# Mutating a minibinder against a probable inactive acireductone dioxygenase

The target was a probable inactive acireductone dioxygenase from the nematode order Rhabditida. Its site for the 74-residue minibinder lay where a helix meets the edge of a β-sheet.

Target sequence: MQIWHMEPFPCGDRRLPHHVFPPKKITADQLLQLTGVVYYKVDLDDTVAMKKRLSRVKNERKVNSSDMLTINDSIPDINDKLEEYYEPTTKDQDVVSLIMDGSCYYDVEPEEDEWIRIHLERGDLIVIPKGVSHRFTVTPQNYVQMQRFFPKKPDDVQG

Starting binder: QDEEDEEELLEFLAMLKIVKLIRDNPAKLDGKAKVRIKFDFDKGTVYAYLYTSNGTKRLEFSKEELLEELEEKQ

At the outset, the binder's first helix lay across this site. Its Asp5 and Glu8 formed salt bridges with target Lys51, and Phe12 rested against Met50 and Leu54. Further along, binder Val19, Ile22 and Arg23 met the target's sheet, while Gly31 and Ala33 made backbone hydrogen bonds to target Thr70 and Met68, respectively.

All structures and binding outcomes here were computed predictions, not measurements. Each variant was built on the best design so far, the baseline, and compared with it.

## Ile22→Met

Binder Ile22, in the first helix, sat against target Thr70 and Gln145. With methionine there, predicted affinity fell, and the mutation was dropped. Met22 lay on target Met68 instead, and binder Val19 also traded its packing against Gln145 for Met68. Loosening around Thr70 and Gln145 may have cost more than the new contacts returned.

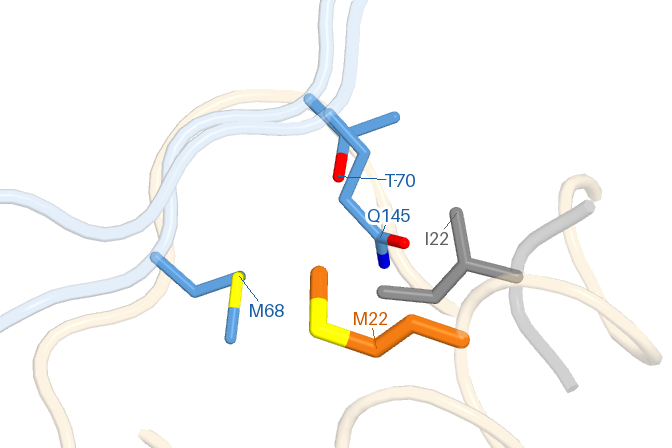
Ile22→Met near target Met68, Thr70 and Gln145, with the old side chain gray, the new one orange and target residues blue. Dashes in these pictures mark polar contacts in a single prediction; the discussion ignores those that don't recur across predictions.

## Leu9→Met

Earlier in the same helix, Leu9 grazed target Thr47 and Lys51. Methionine scored level with the baseline and was not kept. It settled more fully against both residues and reached target Val48, but that extra contact brought no evident benefit.

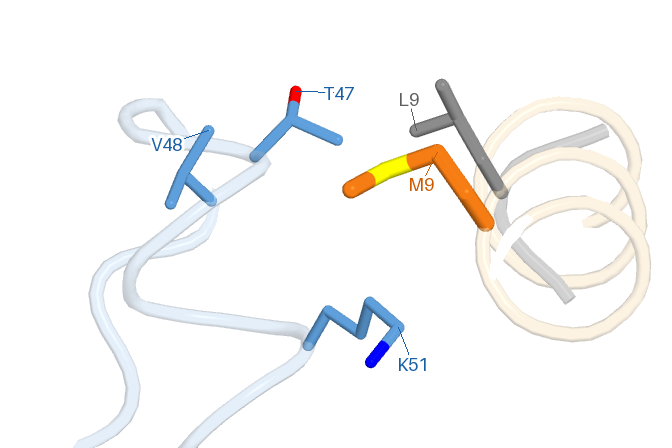
Leu9→Met beside target Thr47, Val48 and Lys51.

## Lys28→Asn

Binder Lys28 lay in a loop, without a lasting partner on the target. The mutation was predicted to be harmless, and the baseline stood. Asparagine found no partner either, which probably explains why losing the charge mattered so little.

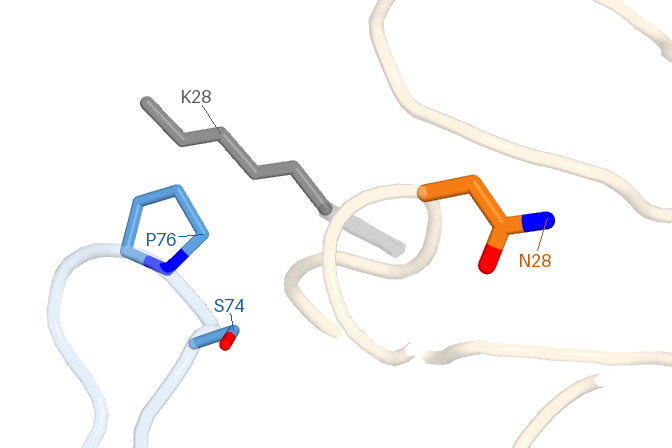
Lys28→Asn with target Ser74 and Pro76.

## Glu8→Trp/Leu16→Val/Pro26→His/Leu70→Asn

In the binder's first helix, Glu8 paired with target Lys51, and Leu16 brushed Leu44 and Met100. Loop residue Pro26 skimmed target Asn72 and Ser74, and Leu70, in the second helix, leaned on target Thr47. Predicted affinity fell steeply, and the variant was discarded. The binder could no longer be placed reliably. Losing a salt bridge along with hydrophobic surface at positions 16 and 70 is a plausible cause, though no mutation was isolated.

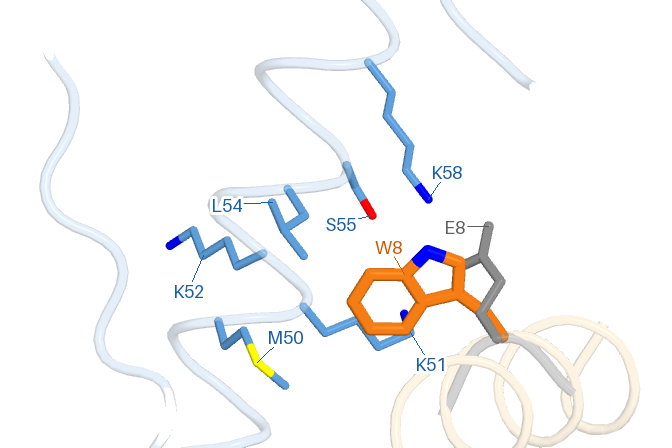
Glu8→Trp, laid onto the earlier pose, near target Lys51, Leu54, Ser55 and Lys58.

## Phe12→Trp/Arg23→Val/Ala27→Ile/Val35→Met

Binder Phe12 covered target Met50 and Leu54, and Arg23 formed a salt bridge with target Asp101. Ala27, in the loop, lightly touched target Ser74, as Val35, in the first strand, did Ser66 and Met68. The variant scored far below the baseline and was rejected. Its position on the target was uncertain, so crowding by the larger side chains and loss of the ion pair remained only guesses.

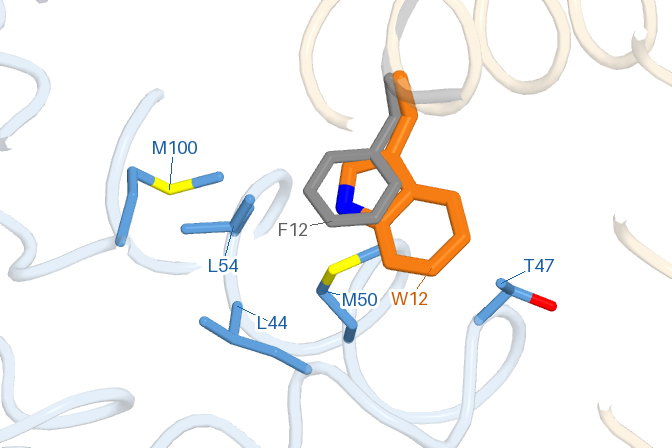
Phe12→Trp, laid onto the earlier pose, among target Leu44, Thr47, Met50, Leu54 and Met100.

## Met15→Ala/Arg23→Met/Asp30→Tyr/Arg36→Glu

Apart from binder Arg23, paired with target Asp101, these residues made only glancing contacts: helical Met15 with target Met68 and Gln147, loop Asp30 with Lys81, and strand Arg36 with Asp156 and Val157. The set was predicted to be very harmful and was left behind. No dependable pose emerged. Both arginines had faced acidic residues, so poorer charge matching may have contributed.

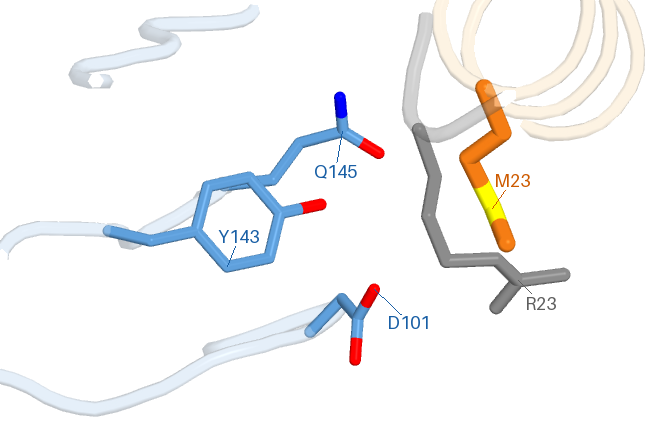
Arg23→Met beside target Asp101, Tyr143 and Gln145.

## Lys28→His/Leu29→Ile/Arg36→Gly/Lys73→Tyr

In the binder's loop, Lys28 was free and Leu29 grazed target Ile75. Arg36 just reached target Asp156 and Val157, and Lys73, in the second helix, Leu44 and Asp45. This variant scored below the baseline, which was retained. His28 stayed free, Ile29 still grazed Ile75, Tyr73 skimmed only Asp45, and Gly36 lost contact. Such small changes explain little, although glycine may have made the strand less stable.

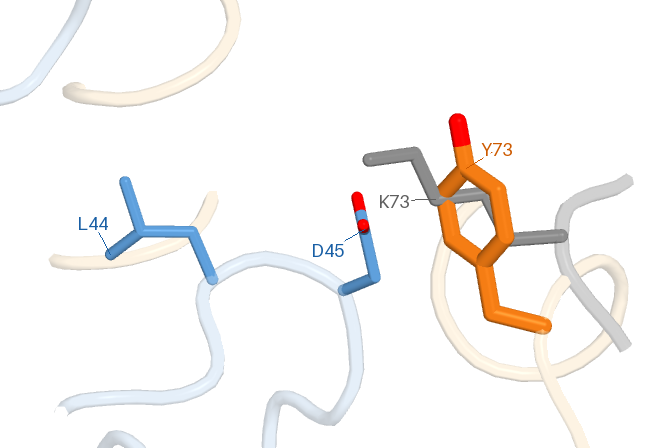
Lys73→Tyr near target Leu44 and Asp45.

## Leu9→Ile/Leu16→Phe/Arg23→Leu/Lys32→Arg

Binder Leu9 brushed target Thr47 and Lys51, Leu16 brushed Leu44 and Met100, and Arg23 paired with Asp101. Loop residue Lys32 lay against target Asp67, close to the positive Arg148. Predicted affinity fell sharply, and nothing was carried forward. There was no trustworthy pose to inspect. Once again a large loss accompanied replacement of Arg23, but the other mutations could equally have been responsible.

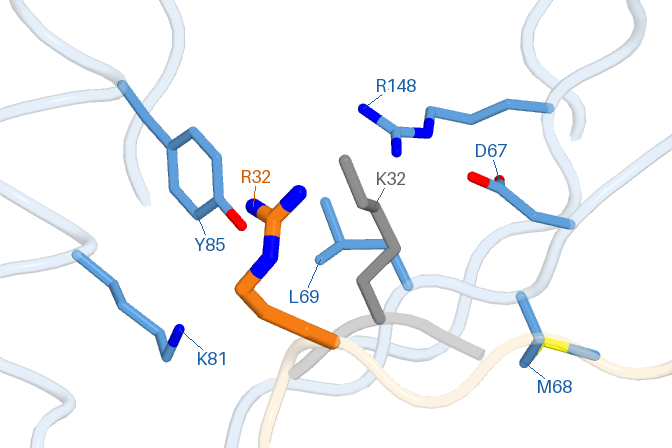
Lys32→Arg, laid onto the earlier pose, near target Asp67, Leu69, Tyr85 and Arg148.

## Lys32→Val

Here binder Lys32, beside target Asp67 and the like-charged Arg148, was mutated alone. Predicted affinity rose, and the variant became the baseline.

Val32 only skimmed target Thr70 and Ile75, but its surroundings rearranged. The original backbone bonds of binder Gly31 and Ala33 gave way, and Ala33 now paired with target Thr70. Binder Met15 and Val19 closed onto target Met68, and Asp30 hydrogen-bonded to Ser74. Charge relief is an incomplete explanation, because binder Lys34 took over the place near Arg148. More likely, the strand slid by two residues into a register that fitted better.

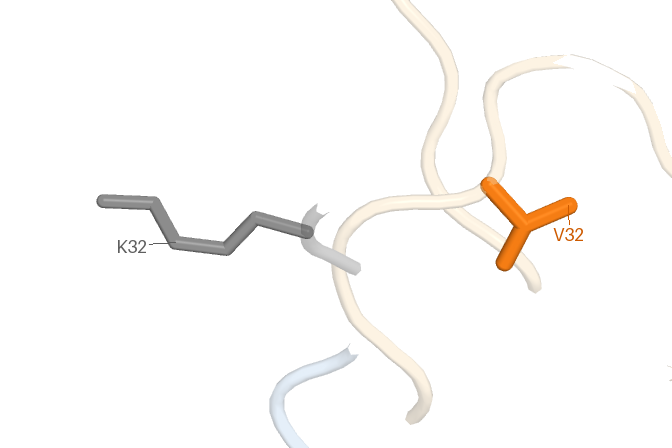
Lys32→Val, with the old binder laid onto the new pose and no target residue near enough to draw.

## Glu8→Asp/Ala33→Val

Binder Glu8 now made only light contact with target Lys51, Ser55 and Lys58, while Ala33 held Thr70 through its backbone. Predicted affinity hardly moved, so neither mutation was kept. Asp8 formed a salt bridge with Lys58, and Val33 retained the backbone bond while reaching target Ile75. Target Ser74 exchanged its hydrogen bond with binder Asp30 for one with Pro26. The contacts alone did not explain the lack of gain.

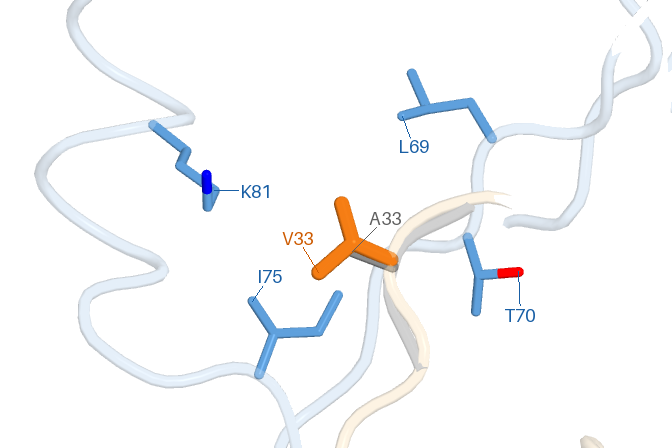
Ala33→Val among target Leu69, Thr70, Ile75 and Lys81.

## Asp5→Lys/Glu8→Lys/Lys34→Ile/Arg36→Asn

Binder Asp5 paired with target Lys51, with Glu8 nearby. On the strand, Lys34 lay against target Asp67 near Arg148, and Arg36 formed a salt bridge with Asp156. The variant scored far below the baseline and was abandoned.

The pose shifted, and neither new lysine held the target. Ile34 merely brushed target Leu69, Thr70 and Tyr85, and Asn36 grazed Asp67. Binder Val19 and Val35 lost their packing against Gln145 and Met68, respectively. Positive charges facing a lysine-rich helix were probably unfavorable, though the strand mutations may have mattered as much.

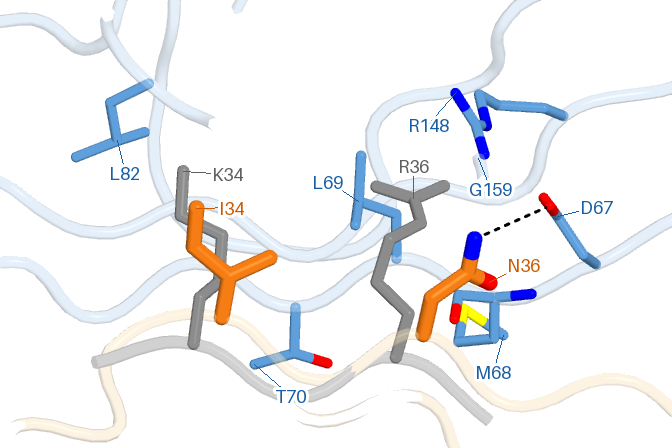
Lys34→Ile/Arg36→Asn near target Asp67, Leu69, Thr70 and Arg148, with the old binder laid onto the new pose.

## Phe12→Met/Ala33→Leu

Binder Phe12 rested on target Met50 and Leu54, and Ala33 offered just its backbone bond to Thr70. The pair was predicted to be helpful, and both mutations entered the baseline.

Met12 kept the ring's partners and added target Thr47 and Lys51. Leu33 preserved the backbone bond and nestled among target Leu69, Ile75 and Lys81. Binder Glu8 also engaged Lys51 and Ser55, and Glu11 paired with target Lys58. Flexible methionine may have followed the helix surface better, while leucine filled space that alanine left empty. Their contributions could not be separated.

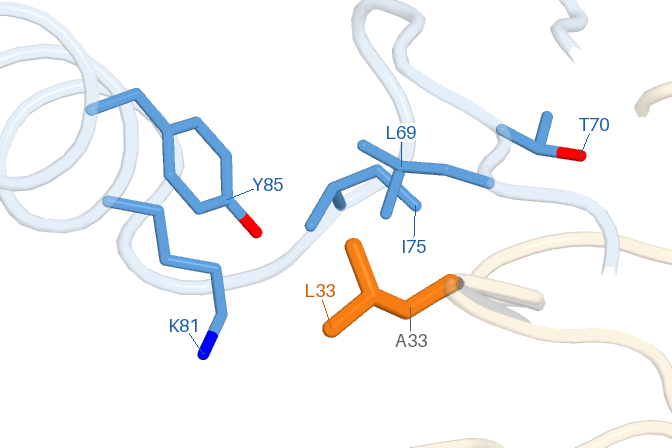
Ala33→Leu among target Leu69, Thr70, Ile75, Lys81 and Tyr85.

## Leu9→Met/Lys34→Arg

Binder Leu9 now leaned on target Lys51, and Lys34 on Leu69, near Arg148. The variant scored about the same as the baseline and was not adopted. Met9 reproduced leucine's contact, whereas Arg34 left Leu69 and remained near Arg148. The salt bridge from binder Glu11 to Lys58 disappeared, suggesting that it was dispensable.

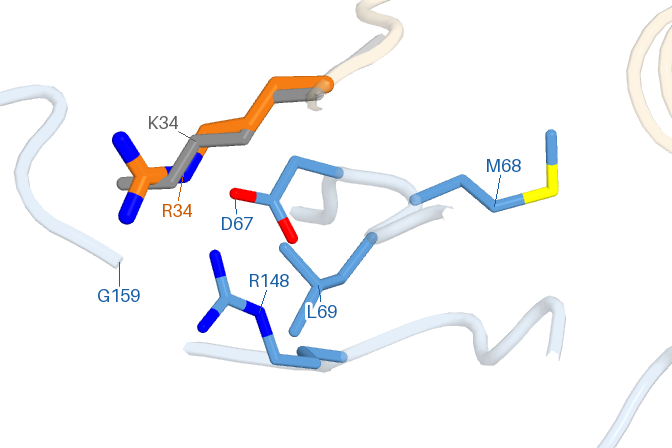
Lys34→Arg near target Asp67, Met68, Leu69 and Arg148.

## Phe41→Val

Phe41 sat in a binder loop that it did not use to touch the target. Valine left predicted affinity essentially unchanged, and phenylalanine stayed. Val41 likewise made no lasting contact. Elsewhere, binder Ser53 met target Pro76 and Glu8 lost its bond to Ser55, apparently with little net effect.

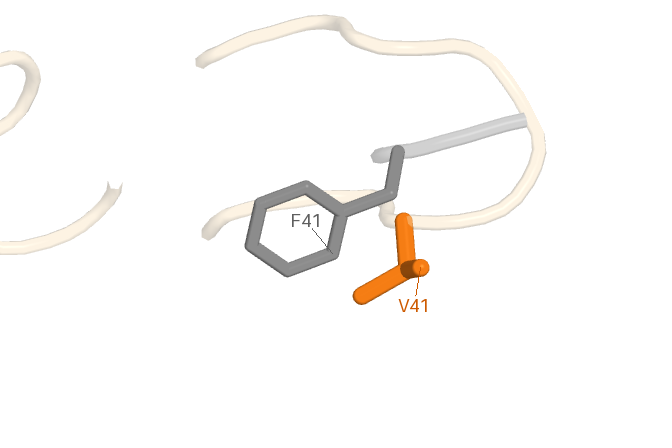
Phe41→Val, with no target residue close enough to show.

## Glu8→Gln/Arg23→Glu

Binder Glu8 held target Lys51 by a salt bridge and Ser55 by a hydrogen bond, while Arg23 now only grazed Asp101, Tyr143 and Gln145. These mutations were predicted to be harmful and were dropped.

Gln8 lay on target Leu54 and bonded to the Ser55 backbone, but Lys51 lost its salt bridges to binder positions 5 and 8. Glu23 brought negative charge close to Asp101. Either electrostatic change could have outweighed a new pairing of binder Glu4 with target Lys58.

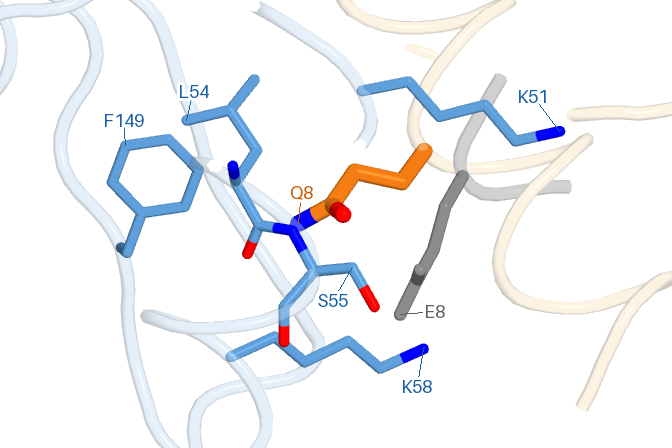
Glu8→Gln beside target Lys51, Leu54, Ser55 and Lys58.

## Gln1→Met/Ile18→Met/Leu29→Tyr/Arg36→Ile

Binder Gln1, at the terminus, and Leu29, in the loop, had no steady partners. Ile18, in the first helix, lay on target Met68, and Arg36 on Asp67. The variant scored above the baseline and replaced it.

Met1 and Tyr29 stayed free, Met18 only brushed target Met68 and Gln145, and Ile36 kept the Asp67 contact. Binder Glu11 lost its links to target Lys58 and Ser66, and Met15 left Asp67. These contacts did not account for the gain. Isoleucine's preference for β-strands is one untested possibility.

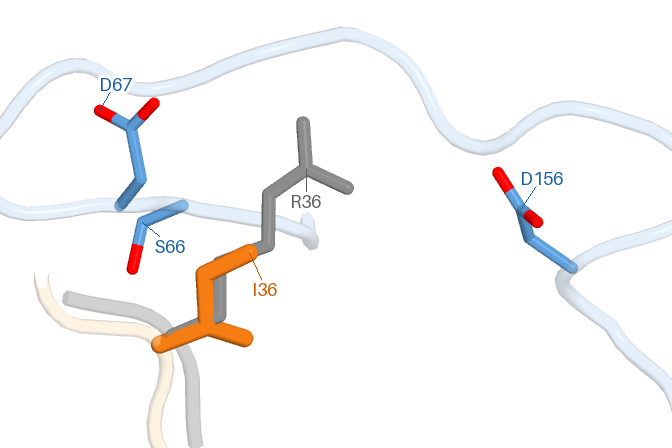
Arg36→Ile near target Ser66, Asp67 and Asp156.

## Ile22→Met/Thr56→Val

Binder Ile22 rested against target Gln145, and Thr56, in the third strand, had no regular target contact. The pair was predicted to be harmless but was not carried forward. Met22 moved onto target Thr70, and Val56 remained free. Unlike in the first variant, methionine reached Thr70 and binder Val19 kept hold of Gln145, which may explain the tolerance.

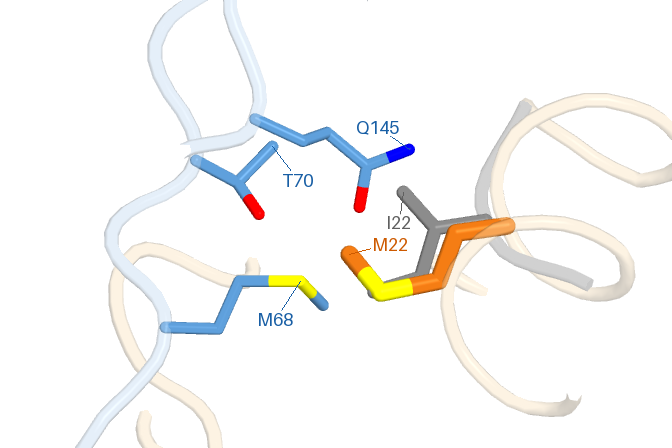
Ile22→Met with target Met68, Thr70 and Gln145.

## Asp5→Glu/Lys34→Arg

Binder Asp5 formed a salt bridge with target Lys51, and Lys34 with Asp67, still close to Arg148. Predicted affinity held steady, as did the baseline. Glu5 only grazed Lys51, while Arg34 preserved the Asp67 pairing. Keeping both charges may have been sufficient.

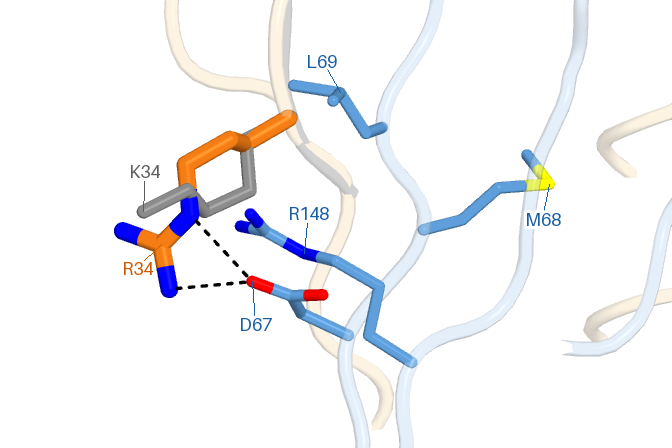
Lys34→Arg beside target Asp67, Met68, Leu69 and Arg148.

## Leu9→Phe/Lys34→Arg

Binder Leu9 lay along target Lys51, and Lys34 paired with Asp67. This variant scored on a par with the baseline and was not kept. Phe9 and binder Leu13 both reached target Thr47, and Arg34 maintained the salt bridge. However, binder Glu8 lost its bond to Ser55 and Ile36 its packing against Asp67, so gains and losses perhaps cancelled.

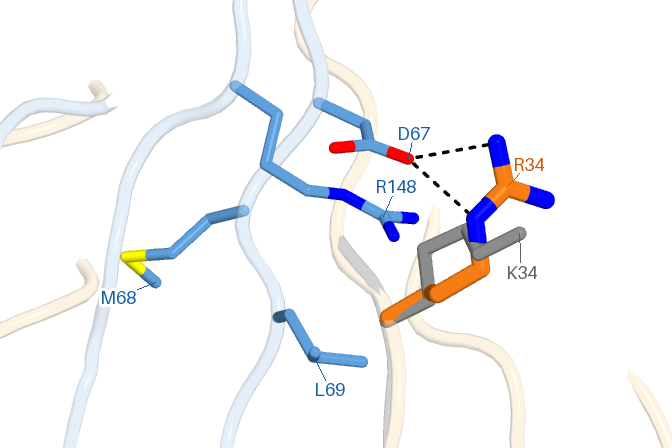
Lys34→Arg shown with target Asp67, Met68, Leu69 and Arg148.

## The final design and what the target wants

The best design carried Gln1→Met/Phe12→Met/Ile18→Met/Leu29→Tyr/Lys32→Val/Ala33→Leu/Arg36→Ile. Its predicted affinity was far above that of the start, and its interface was modelled with confidence.

Final binder: MDEEDEEELLEMLAMLKMVKLIRDNPAKYDGVLKVIIKFDFDKGTVYAYLYTSNGTKRLEFSKEELLEELEEKQ

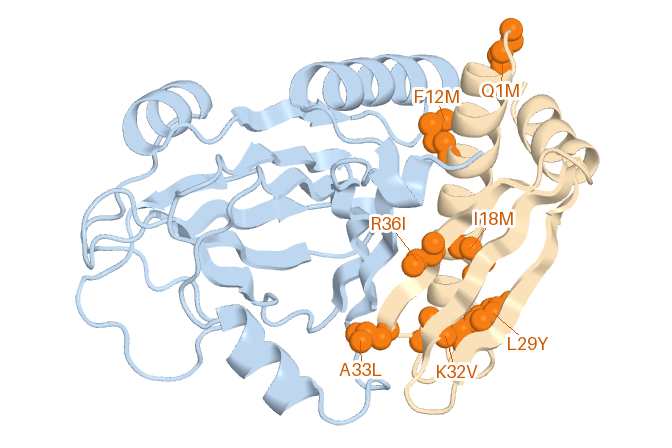
The final complex, with the target pale blue, the binder pale orange and side chains that differ from the start as orange spheres.

Along the binder's first helix, the predictions favored acidic residues followed by a hydrophobic face. Asp5 and Glu8 complemented target Lys51. Met12 and Leu16 covered the patch around target Met50, while Met15, Val19 and Ile22 spread over Met68, Met100, Gln145 and Gln147. From the second helix, Leu70 rested on target Thr47.

At the sheet edge, they favored valine over lysine at binder position 32, the only gain traced to a single mutation. Hydrophobic Leu33 and Val35 paired through their backbones with target Thr70 and Met68, with the leucine tucked against Leu69 and Ile75. Either lysine or arginine at binder position 34 suited target Asp67, against which Ile36 also lay.

Larger side chains at binder position 9 brought no predicted benefit. The predictions disfavored variants that removed or reversed the negative charge facing target Lys51, replaced binder Arg23, or put glycine in the first strand, although each of these changes was seen only alongside other mutations.